Client: The target is a bacterial NAD-dependent epimerase/dehydratase family protein: MADIICNRYLVTGGAGFIGSHLCNALLAAGHQVIVLDDLSTGCRSNLDSRVTFYHGSITNPAIIRQAAASVDGIFHLAAILTVS

The starting antibody Fv, with heavy (HC) and light (LC) chains each numbered sequentially: VH: EVKLHQSGAELVNPGASVKISCKAPGYSITDGNMEWVKQRPGHGLEWIGEIMPLFDYPNYNEKFKDKATFTADTSSNTAYMQLSSLTSDDSAVYYCAKGLFAYWGQGTTVTVSS VL: DIELTQSPSSMYASLGERVTITCKASQDIGKQVNWFQQKPGKSPKTLIYHATKLEDGVPSRFSGSGSGQDYSLIISSLEFEDMGIYYCLQYRETPYTFGGGTKLELK

Structure prediction before any mutation:
Amino acid sequence: MADIICNRYLVTGGAGFIGSHLCNALLAAGHQVIVLDDLSTGCRSNLDSRVTFYHGSITNPAIIRQAAASVDGIFHLAAILTVS
Amino acid sequence: EVKLHQSGAELVNPGASVKISCKAPGYSITDGNMEWVKQRPGHGLEWIGEIMPLFDYPNYNEKFKDKATFTADTSSNTAYMQLSSLTSDDSAVYYCAKGLFAYWGQGTTVTVSS
Amino acid sequence: DIELTQSPSSMYASLGERVTITCKASQDIGKQVNWFQQKPGKSPKTLIYHATKLEDGVPSRFSGSGSGQDYSLIISSLEFEDMGIYYCLQYRETPYTFGGGTKLELK
């Protein structure tokens, strides 16, 4: 039963405080984790070496739309924290 | 150790196109952005743009959006930059880079004949 | 676009001398700065990332400092192999931009 739940997740803002803990929980559950972060408030050293890291805008809807075809789920933390 | 290997030097006619490859043996190209950089004597280093290979999402410097096209082939672990409508201003050394510029390819010299 | 102004554009220095190269950004870049060395005919080699962190395999005589808009690369005791051109780069926002370079030559 070890391989039943192995999903690929994108975590926007995943190099931030909340995001990095979520990434660790997903990794502990056996998932693949991809992070998108512009490092404005996040820190790359917060990330486990198993995380695939992309540098870029964390609020750009075009990136999120494109990513949806490549992942099983998205934790869009940037939308929770962003007020413009 | 990450090593980026680029395709060889190109001598081309004005108006032609070239396609430069960048391979990352031992390092998945889906593991982060692939950056592309132009270097000419007297003009320093210029960022052309980048691609996020996992998402097939390119982001171009506005200056180069009509000159360069980025693609990535994850099955061959190779990224590509195509330069179109070449002029003498496109004669330069072109680099790929990974890991937010931590690792650089050896460079590809493109010479556009006059 | 964020402009990076490097100073000096060129300099001469003696072996064993302390060398400081500066990079001033047109706005706060939050330590999102790399420093590179380039020798003739070679690709850039990363020395420092995130303003202050030494890349693996780079001699400890290299260090970086700074915050906000003002950053420096320091060579504590110049060696012959340190001759070349040094660049800073900001990756705070696109388009990413490089400084104009600093050519370091033996006195």
């Amino acid at each position: 039963m070890a391989d039943i739940i192995c999903n690929r997740y994108l975590v926007t803002g995943g190099a931030g405080f909340i995001g990095s803990h979520l990434c660790n929980a997903l990794l502990a559950a056996g998932h693949q984790v991809i992070v998108l972060d512009d490092l404005s408030t996040g820190c790359r050293s917060n990330l486990d070496s198993r995380v695939t890291f992309y540098h870029g805008s964390i609020t750009n809807p075009a990136i999120i739309r494109q990513a949806a075809a490549s992942v099983d789920g998205i934790f869009h933390l940037a939308a929770i924290l962003t007020v413009s | 150790e990450v090593k980026l290997h680029q395709s060889g030097a190109e001598l081309v006619n004005p108006g032609a196109s070239v396609k430069i490859s960048c391979k990352a043996p031992g390092y998945s190209i889906t593991d982060g952005n692939m950056e592309w950089v132009k270097q000419r004597p007297g003009h320093g280093l210029e960022w052309i743009g980048e691609i996020m290979p996992l998402f097939d999402y390119p982001n171009y410097n506005e200056k180069f959006k009509d000159k360069a096209t980025f693609t990535a082939d994850t099955s061959s672990n190779t990224a590509y930059m195509q330069l179109s409508s070449l002029t003498s201003d496109d004669s330069a050394v072109y680099y790929c880079a990974k890991g937010l510029f931590a690792y650089w390819g050896q460079g590809t010299t493109v010479t556009v004949s006059s | 676009d964020i402009e990076l102004t490097q100073s000096p554009s060129s300099m001469y220095a003696s072996l064993g001398e302390r060398v400081t190269i500066t990079c001033k950004a047109s706005q706060d870049i939050g330590k999102q700065v790399n420093w590179f060395q380039q020798k003739p005919g070679k690709s850039p080699k990363t020395l420092i990332y995130h303003a202050t962190k030494l890349e693996d395999g780079v001699p400890s005589r290299f260090s970086g400092s700074g915050s906000g808009q003002d950053y420096s690369l320091i060579i504590s005791s110049l060696e012959f192999e340190d001759m070349g051109i040094y660049y800073c780069l900001q990756y705070r926002e696109t388009p990413y931009t490089f400084g104009g370079g600093t050519k370091l030559e033996l006195k």

Consultant: Every structure and outcome discussed here is computed, not measured.

Client: Is the candidate with G to H at HC position 32 and A to S at LC position 51 better, worse or the same?

Consultant: Better, by prediction, so it becomes the running best. HC H32 hydrogen-bonds to target F53's backbone, which glycine only grazed, and HC D31 gains a backbone bond there too. LC S51 makes no lasting contact, though neither replacement is tested alone.

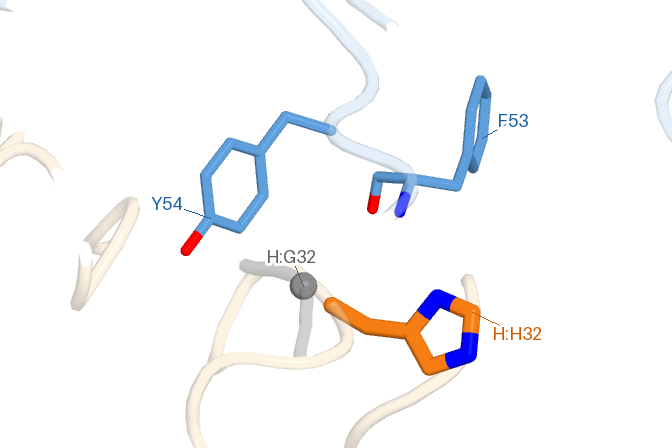
G to H at HC position 32 near target F53 and Y54, with old side chain gray, new orange and target blue. Here and below, any dashes link polar atoms that lie close in one sampled model; the description keeps to bonds found in a majority of the models.

Client: Does binding rise after Y to D at HC position 57 and G to W at HC 99?

Consultant: No, predicted binding falls sharply. HC Y57 lay against target A62, I63 and Q66, while HC G99's backbone bonded to target R44. No reliable structure emerges to explain the fall.

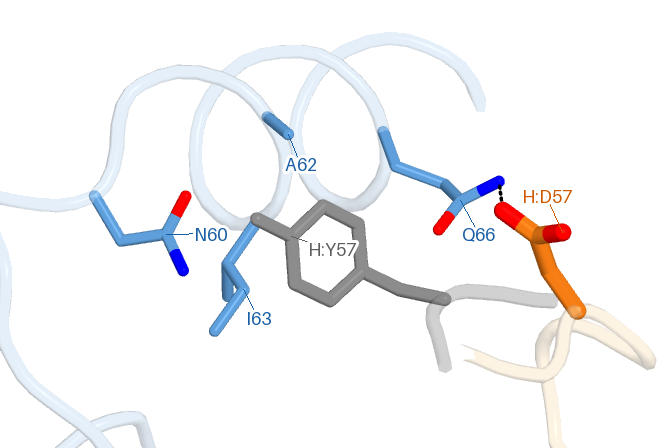
Y to D at HC 57, near target N60, A62, I63 and Q66.

Client: Do M to V at HC position 52 and L to F at HC 54 improve or worsen binding?

Consultant: They worsen it greatly in the model. Both original side chains rested on target Y54. Reshaping them may spoil that fit, but the candidate's placement is uncertain.

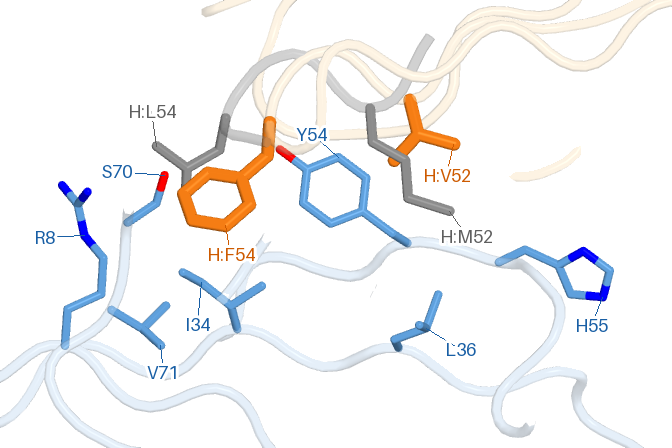
The HC 52 and 54 replacements, near target I34 and Y54.

Client: Would H to G at HC position 32, M to L at HC 52, G to I at HC 99 and Q to Y at LC 32 change binding?

Consultant: Yes, it is predicted to be much weaker. The originals touched target F53, Y54, R44 and L39 respectively. Without a dependable structure, the cause stays open.

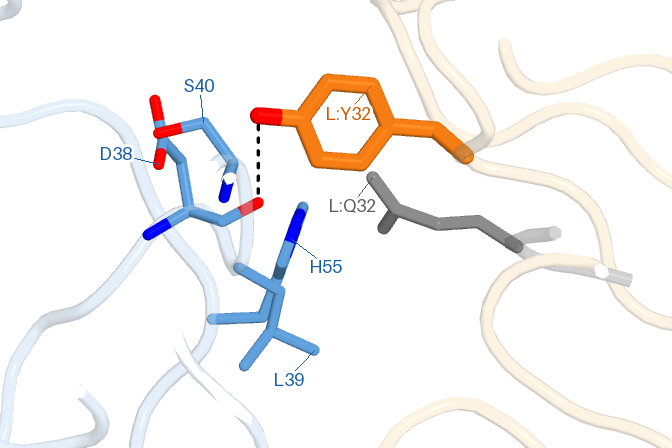
Q to Y at LC 32, near target L39 and H55.

Client: Do F to M at HC position 55 and Y to V at LC 91 help or hurt?

Consultant: They are predicted to hurt. Methionine keeps target L10, Y54 and A67 but loses I34 and S70, while valine only brushes target H55. The rings probably cover these surfaces better.

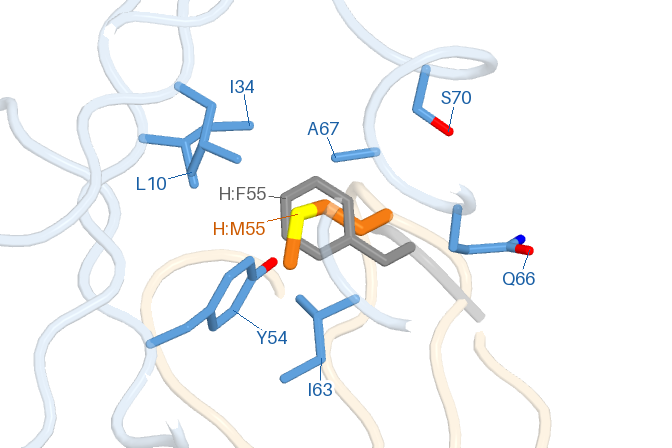
F to M at HC 55, near target L10, I34 and Y54.

Client: Should G to D at HC position 99, F to Y at HC 101, R to K at LC 92 and T to D at LC 94 enter affinity maturation?

Consultant: Yes, they boost predicted binding, and all join the running best. HC D99 adds a salt bridge to positively charged target R44. That is the likeliest reason, though unisolated, since the others make no steady contact.

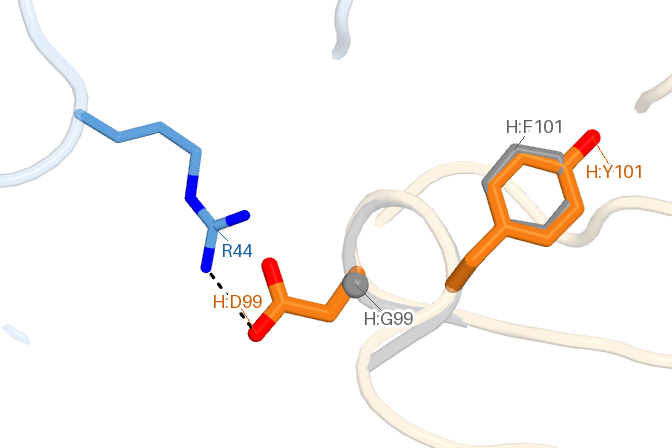
The HC 99 and 101 replacements, with target R44.

Client: Is A to K at HC position 102 with Y to N at LC 96 better, worse or the same?

Consultant: Better in the prediction, and both carry forward. LC 96 loses its hydrogen bond and packing with target H55, and HC 102 has no stable contact either way, so the contacts don't explain the gain.

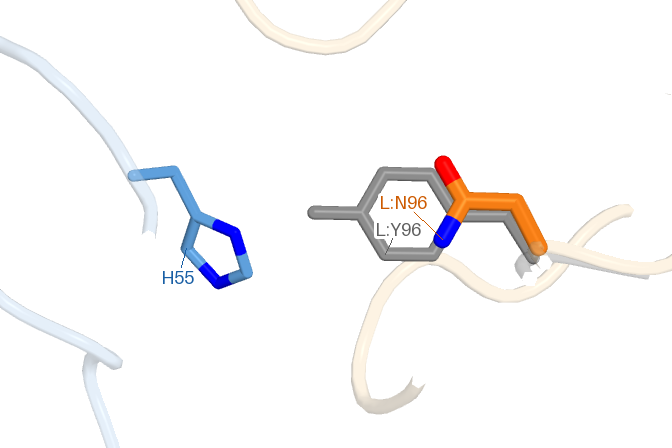
Y to N at LC 96, with target H55.

Client: Does binding rise after N to S at HC position 33 and L to F at HC 54?

Consultant: No, computed binding falls. The shorter serine loses asparagine's hydrogen bond to target H55's backbone. Phenylalanine reaches further, to target Q32, but HC M52 loses target I63.

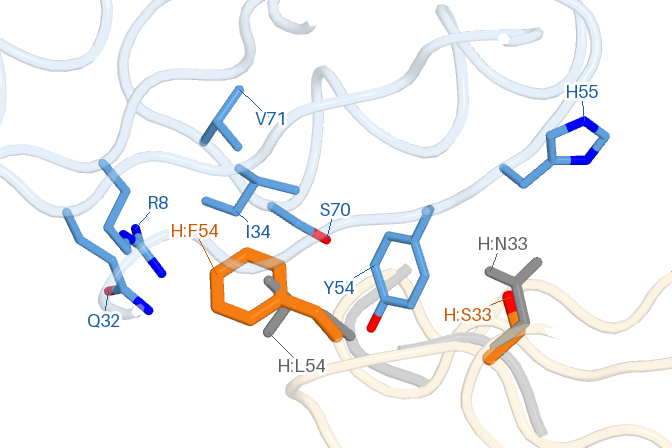
The HC 33 and 54 replacements, near target Q32, Y54 and H55.

Client: Do L to S at HC position 54 and F to T at HC 55 improve or worsen binding?

Consultant: They worsen predicted binding severely. Serine adds hydrogen bonds, but threonine loses target L10, Q66 and S70. Small polar groups apparently cannot replace hydrophobic bulk here.

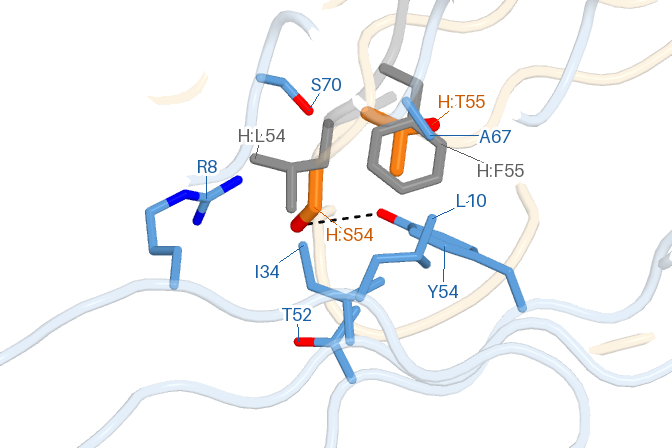
The HC 54 and 55 replacements, near target L10, I34 and Y54.

Client: Would M to L at HC position 52 and D to I at HC 99 change binding?

Consultant: Yes, modelled binding is far weaker. Branched leucine keeps target Y54 but misses I63. Isoleucine touches target R44 but cannot form the salt bridge. Either loss could matter.

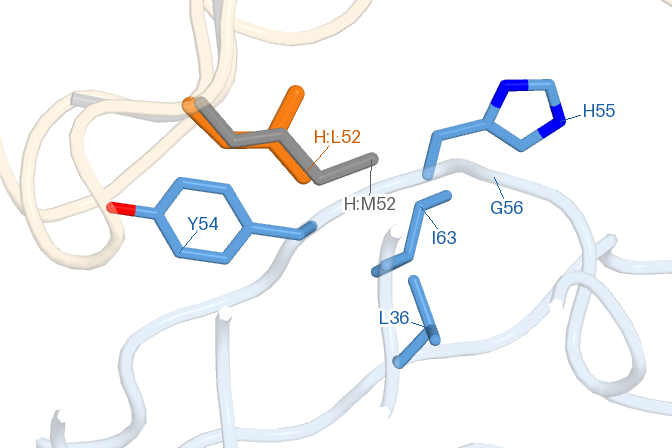
M to L at HC 52, near target Y54 and I63.

Client: Do L to V at HC position 54 and Y to W at LC 91 help or hurt?

Consultant: Neither; predicted binding is about level, so the running best stays. Valine preserves leucine's contacts with target R8, I34 and Y54, suggesting a smaller aliphatic group suffices. Tryptophan settles against target L39 and H55 without net benefit.

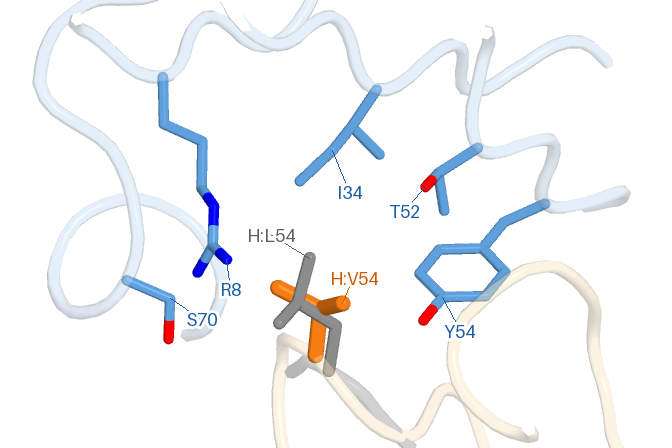
L to V at HC 54, near target R8, I34 and Y54.

Client: Should D to T at HC position 31 and N to W at HC 33 enter affinity maturation?

Consultant: No, they badly undermine predicted binding. The originals bonded to the backbone of target F53 and H55. Tryptophan may crowd that strand, though no trustworthy structure shows it.

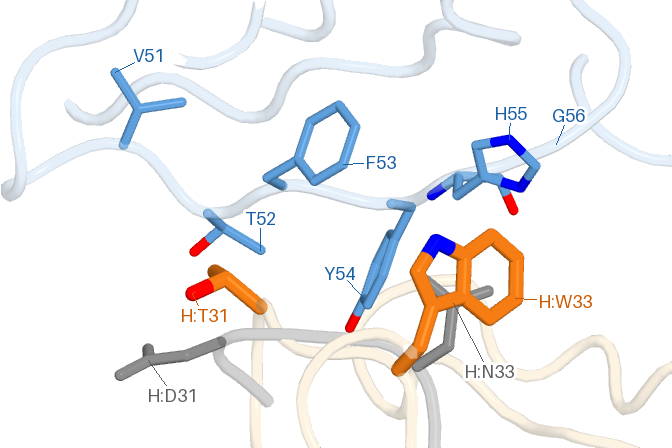
The HC 31 and 33 replacements, overlaid on the earlier pose beside target F53, Y54 and H55.

Client: On HC, is H to S at position 32, L to I at 54, D to T at 99 and L to Y at 100 better, worse or the same?

Consultant: Worse, by prediction. Serine, like histidine by now, only skims the target. Isoleucine adds target T52 and tyrosine adds target R44 and F53, but threonine forfeits the salt bridge, which may outweigh that packing.

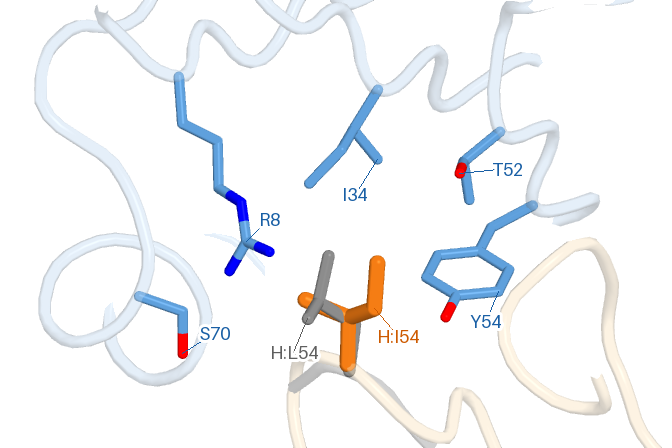
L to I at HC 54, near target I34, T52 and Y54.

Client: Does binding rise after M to N at HC position 52 and L to D at HC 100?

Consultant: No, it is expected to drop steeply. Methionine covered target Y54 and I63, and leucine target H55. Polar replacements plausibly suit those surfaces poorly, though their contacts are unresolved.

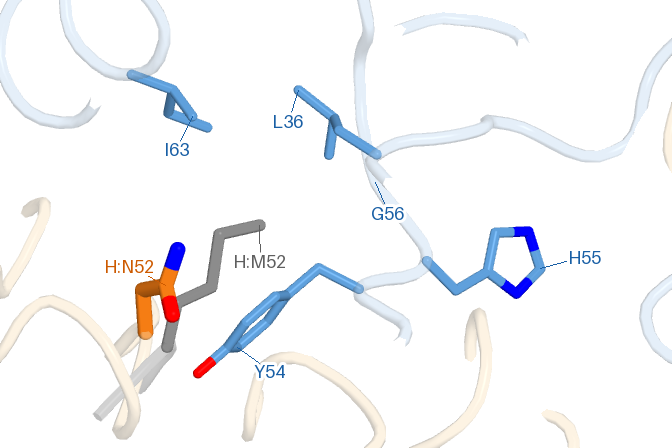
M to N at HC 52, near target Y54 and I63.

Client: Do D to E at HC position 31, D to T at HC 56, Y to H at HC 57 and Y to S at LC 91 improve or worsen binding?

Consultant: They worsen it greatly in the model. Contacts at HC 31 and LC 91 hardly change. Histidine hydrogen-bonds to target Q66 but loses A62, and HC 55 and 56 lose their backbone bonds to Q66, perhaps loosening the loop.

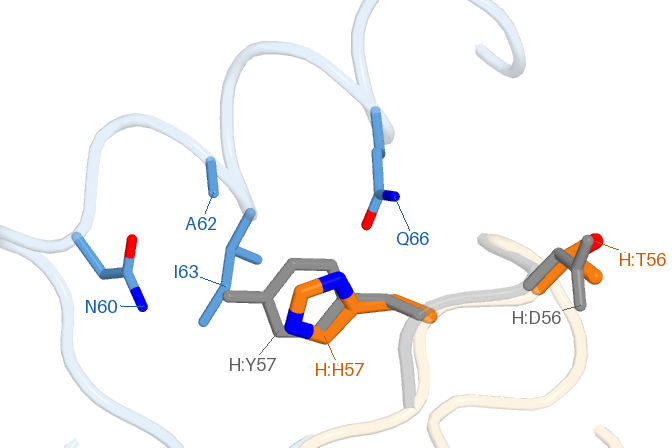
The HC 56 and 57 replacements, near target A62, I63 and Q66.

Client: Would P to L at HC position 53 and L to K at HC 100 change binding?

Consultant: Yes, predicted binding is far weaker, with no dependable placement. Proline sat against target Y54 and may shape its loop. Lysine trades leucine's hydrophobic contact with target H55 for a charge that target R44 might repel.

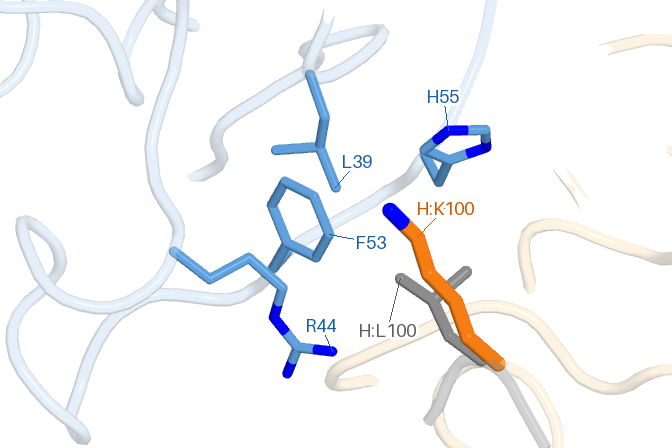
L to K at HC 100, overlaid on the earlier pose beside target R44 and H55.

Client: Do T to R at HC position 30 and D to K at HC 99 help or hurt?

Consultant: They hurt predicted binding badly. Threonine's backbone bonded to target Y54, and aspartate paired with target R44. Repulsion between lysine and R44 is plausible, but the new arrangement is unclear.

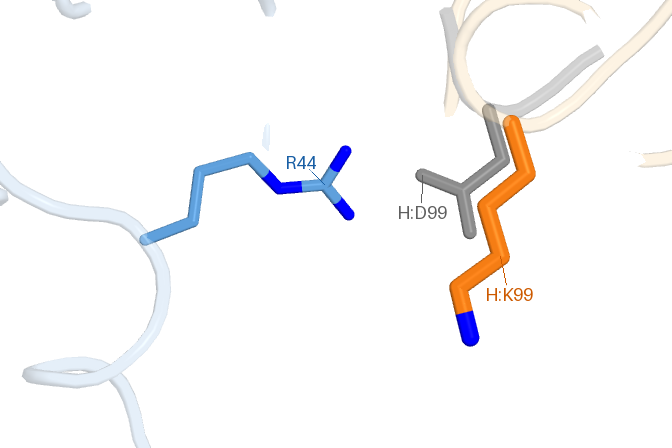
D to K at HC 99, overlaid on the earlier pose beside target R44.

Client: Should F to Y at HC position 55 and K to L at LC 92 enter affinity maturation?

Consultant: No, they strongly undermine computed binding. Tyrosine loses target L10, I34 and S70, perhaps because its hydroxyl suits that largely hydrophobic patch poorly. LC 92 loses only a glancing touch on target H55.

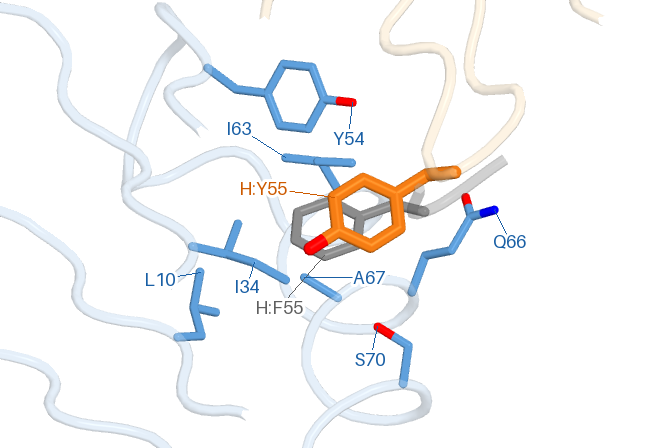
F to Y at HC 55, near target L10, I34 and S70.

Client: Which design is best overall?

Consultant: The seventh candidate, predicted to bind far better than the start. It carries HC H32, D99, Y101 and K102, plus LC S51, K92, D94 and N96: VH: EVKLHQSGAELVNPGASVKISCKAPGYSITDHNMEWVKQRPGHGLEWIGEIMPLFDYPNYNEKFKDKATFTADTSSNTAYMQLSSLTSDDSAVYYCAKDLYKYWGQGTTVTVSS VL: DIELTQSPSSMYASLGERVTITCKASQDIGKQVNWFQQKPGKSPKTLIYHSTKLEDGVPSRFSGSGSGQDYSLIISSLEFEDMGIYYCLQYKEDPNTFGGGTKLELK

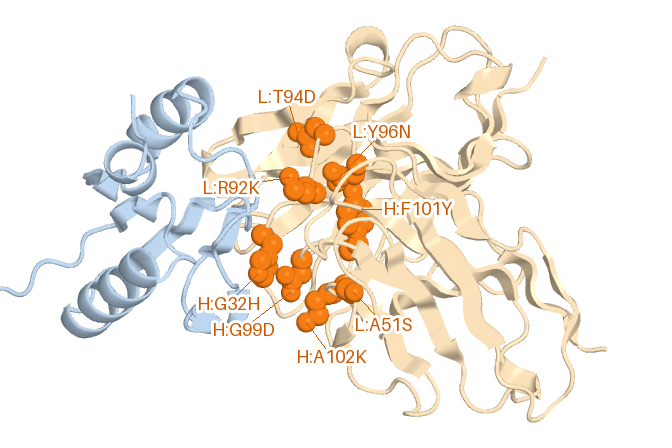
The final complex, target pale blue and binder pale orange, with changed side chains as orange spheres.

Client: What does this target want from a binder?

Consultant: The predictions favor a hydrophobic HC loop around target Y54: methionine at 52, proline at 53, leucine or perhaps valine at 54, and phenylalanine at 55, with tyrosine at 57 against the neighboring helix. They also favor hydrogen bonds from HC 30, 31 and N33 to the target's F53 to H55 strand, aspartate at HC 99 facing target R44, and leucine at HC 100 against target H55. LC contributes mainly hydrogen bonds from its Q32.

They disfavor polar replacements in the hydrophobic patch, branching at HC 52 and losing the negative charge at HC 99. Because every candidate combines replacements, each single-position preference remains an inference.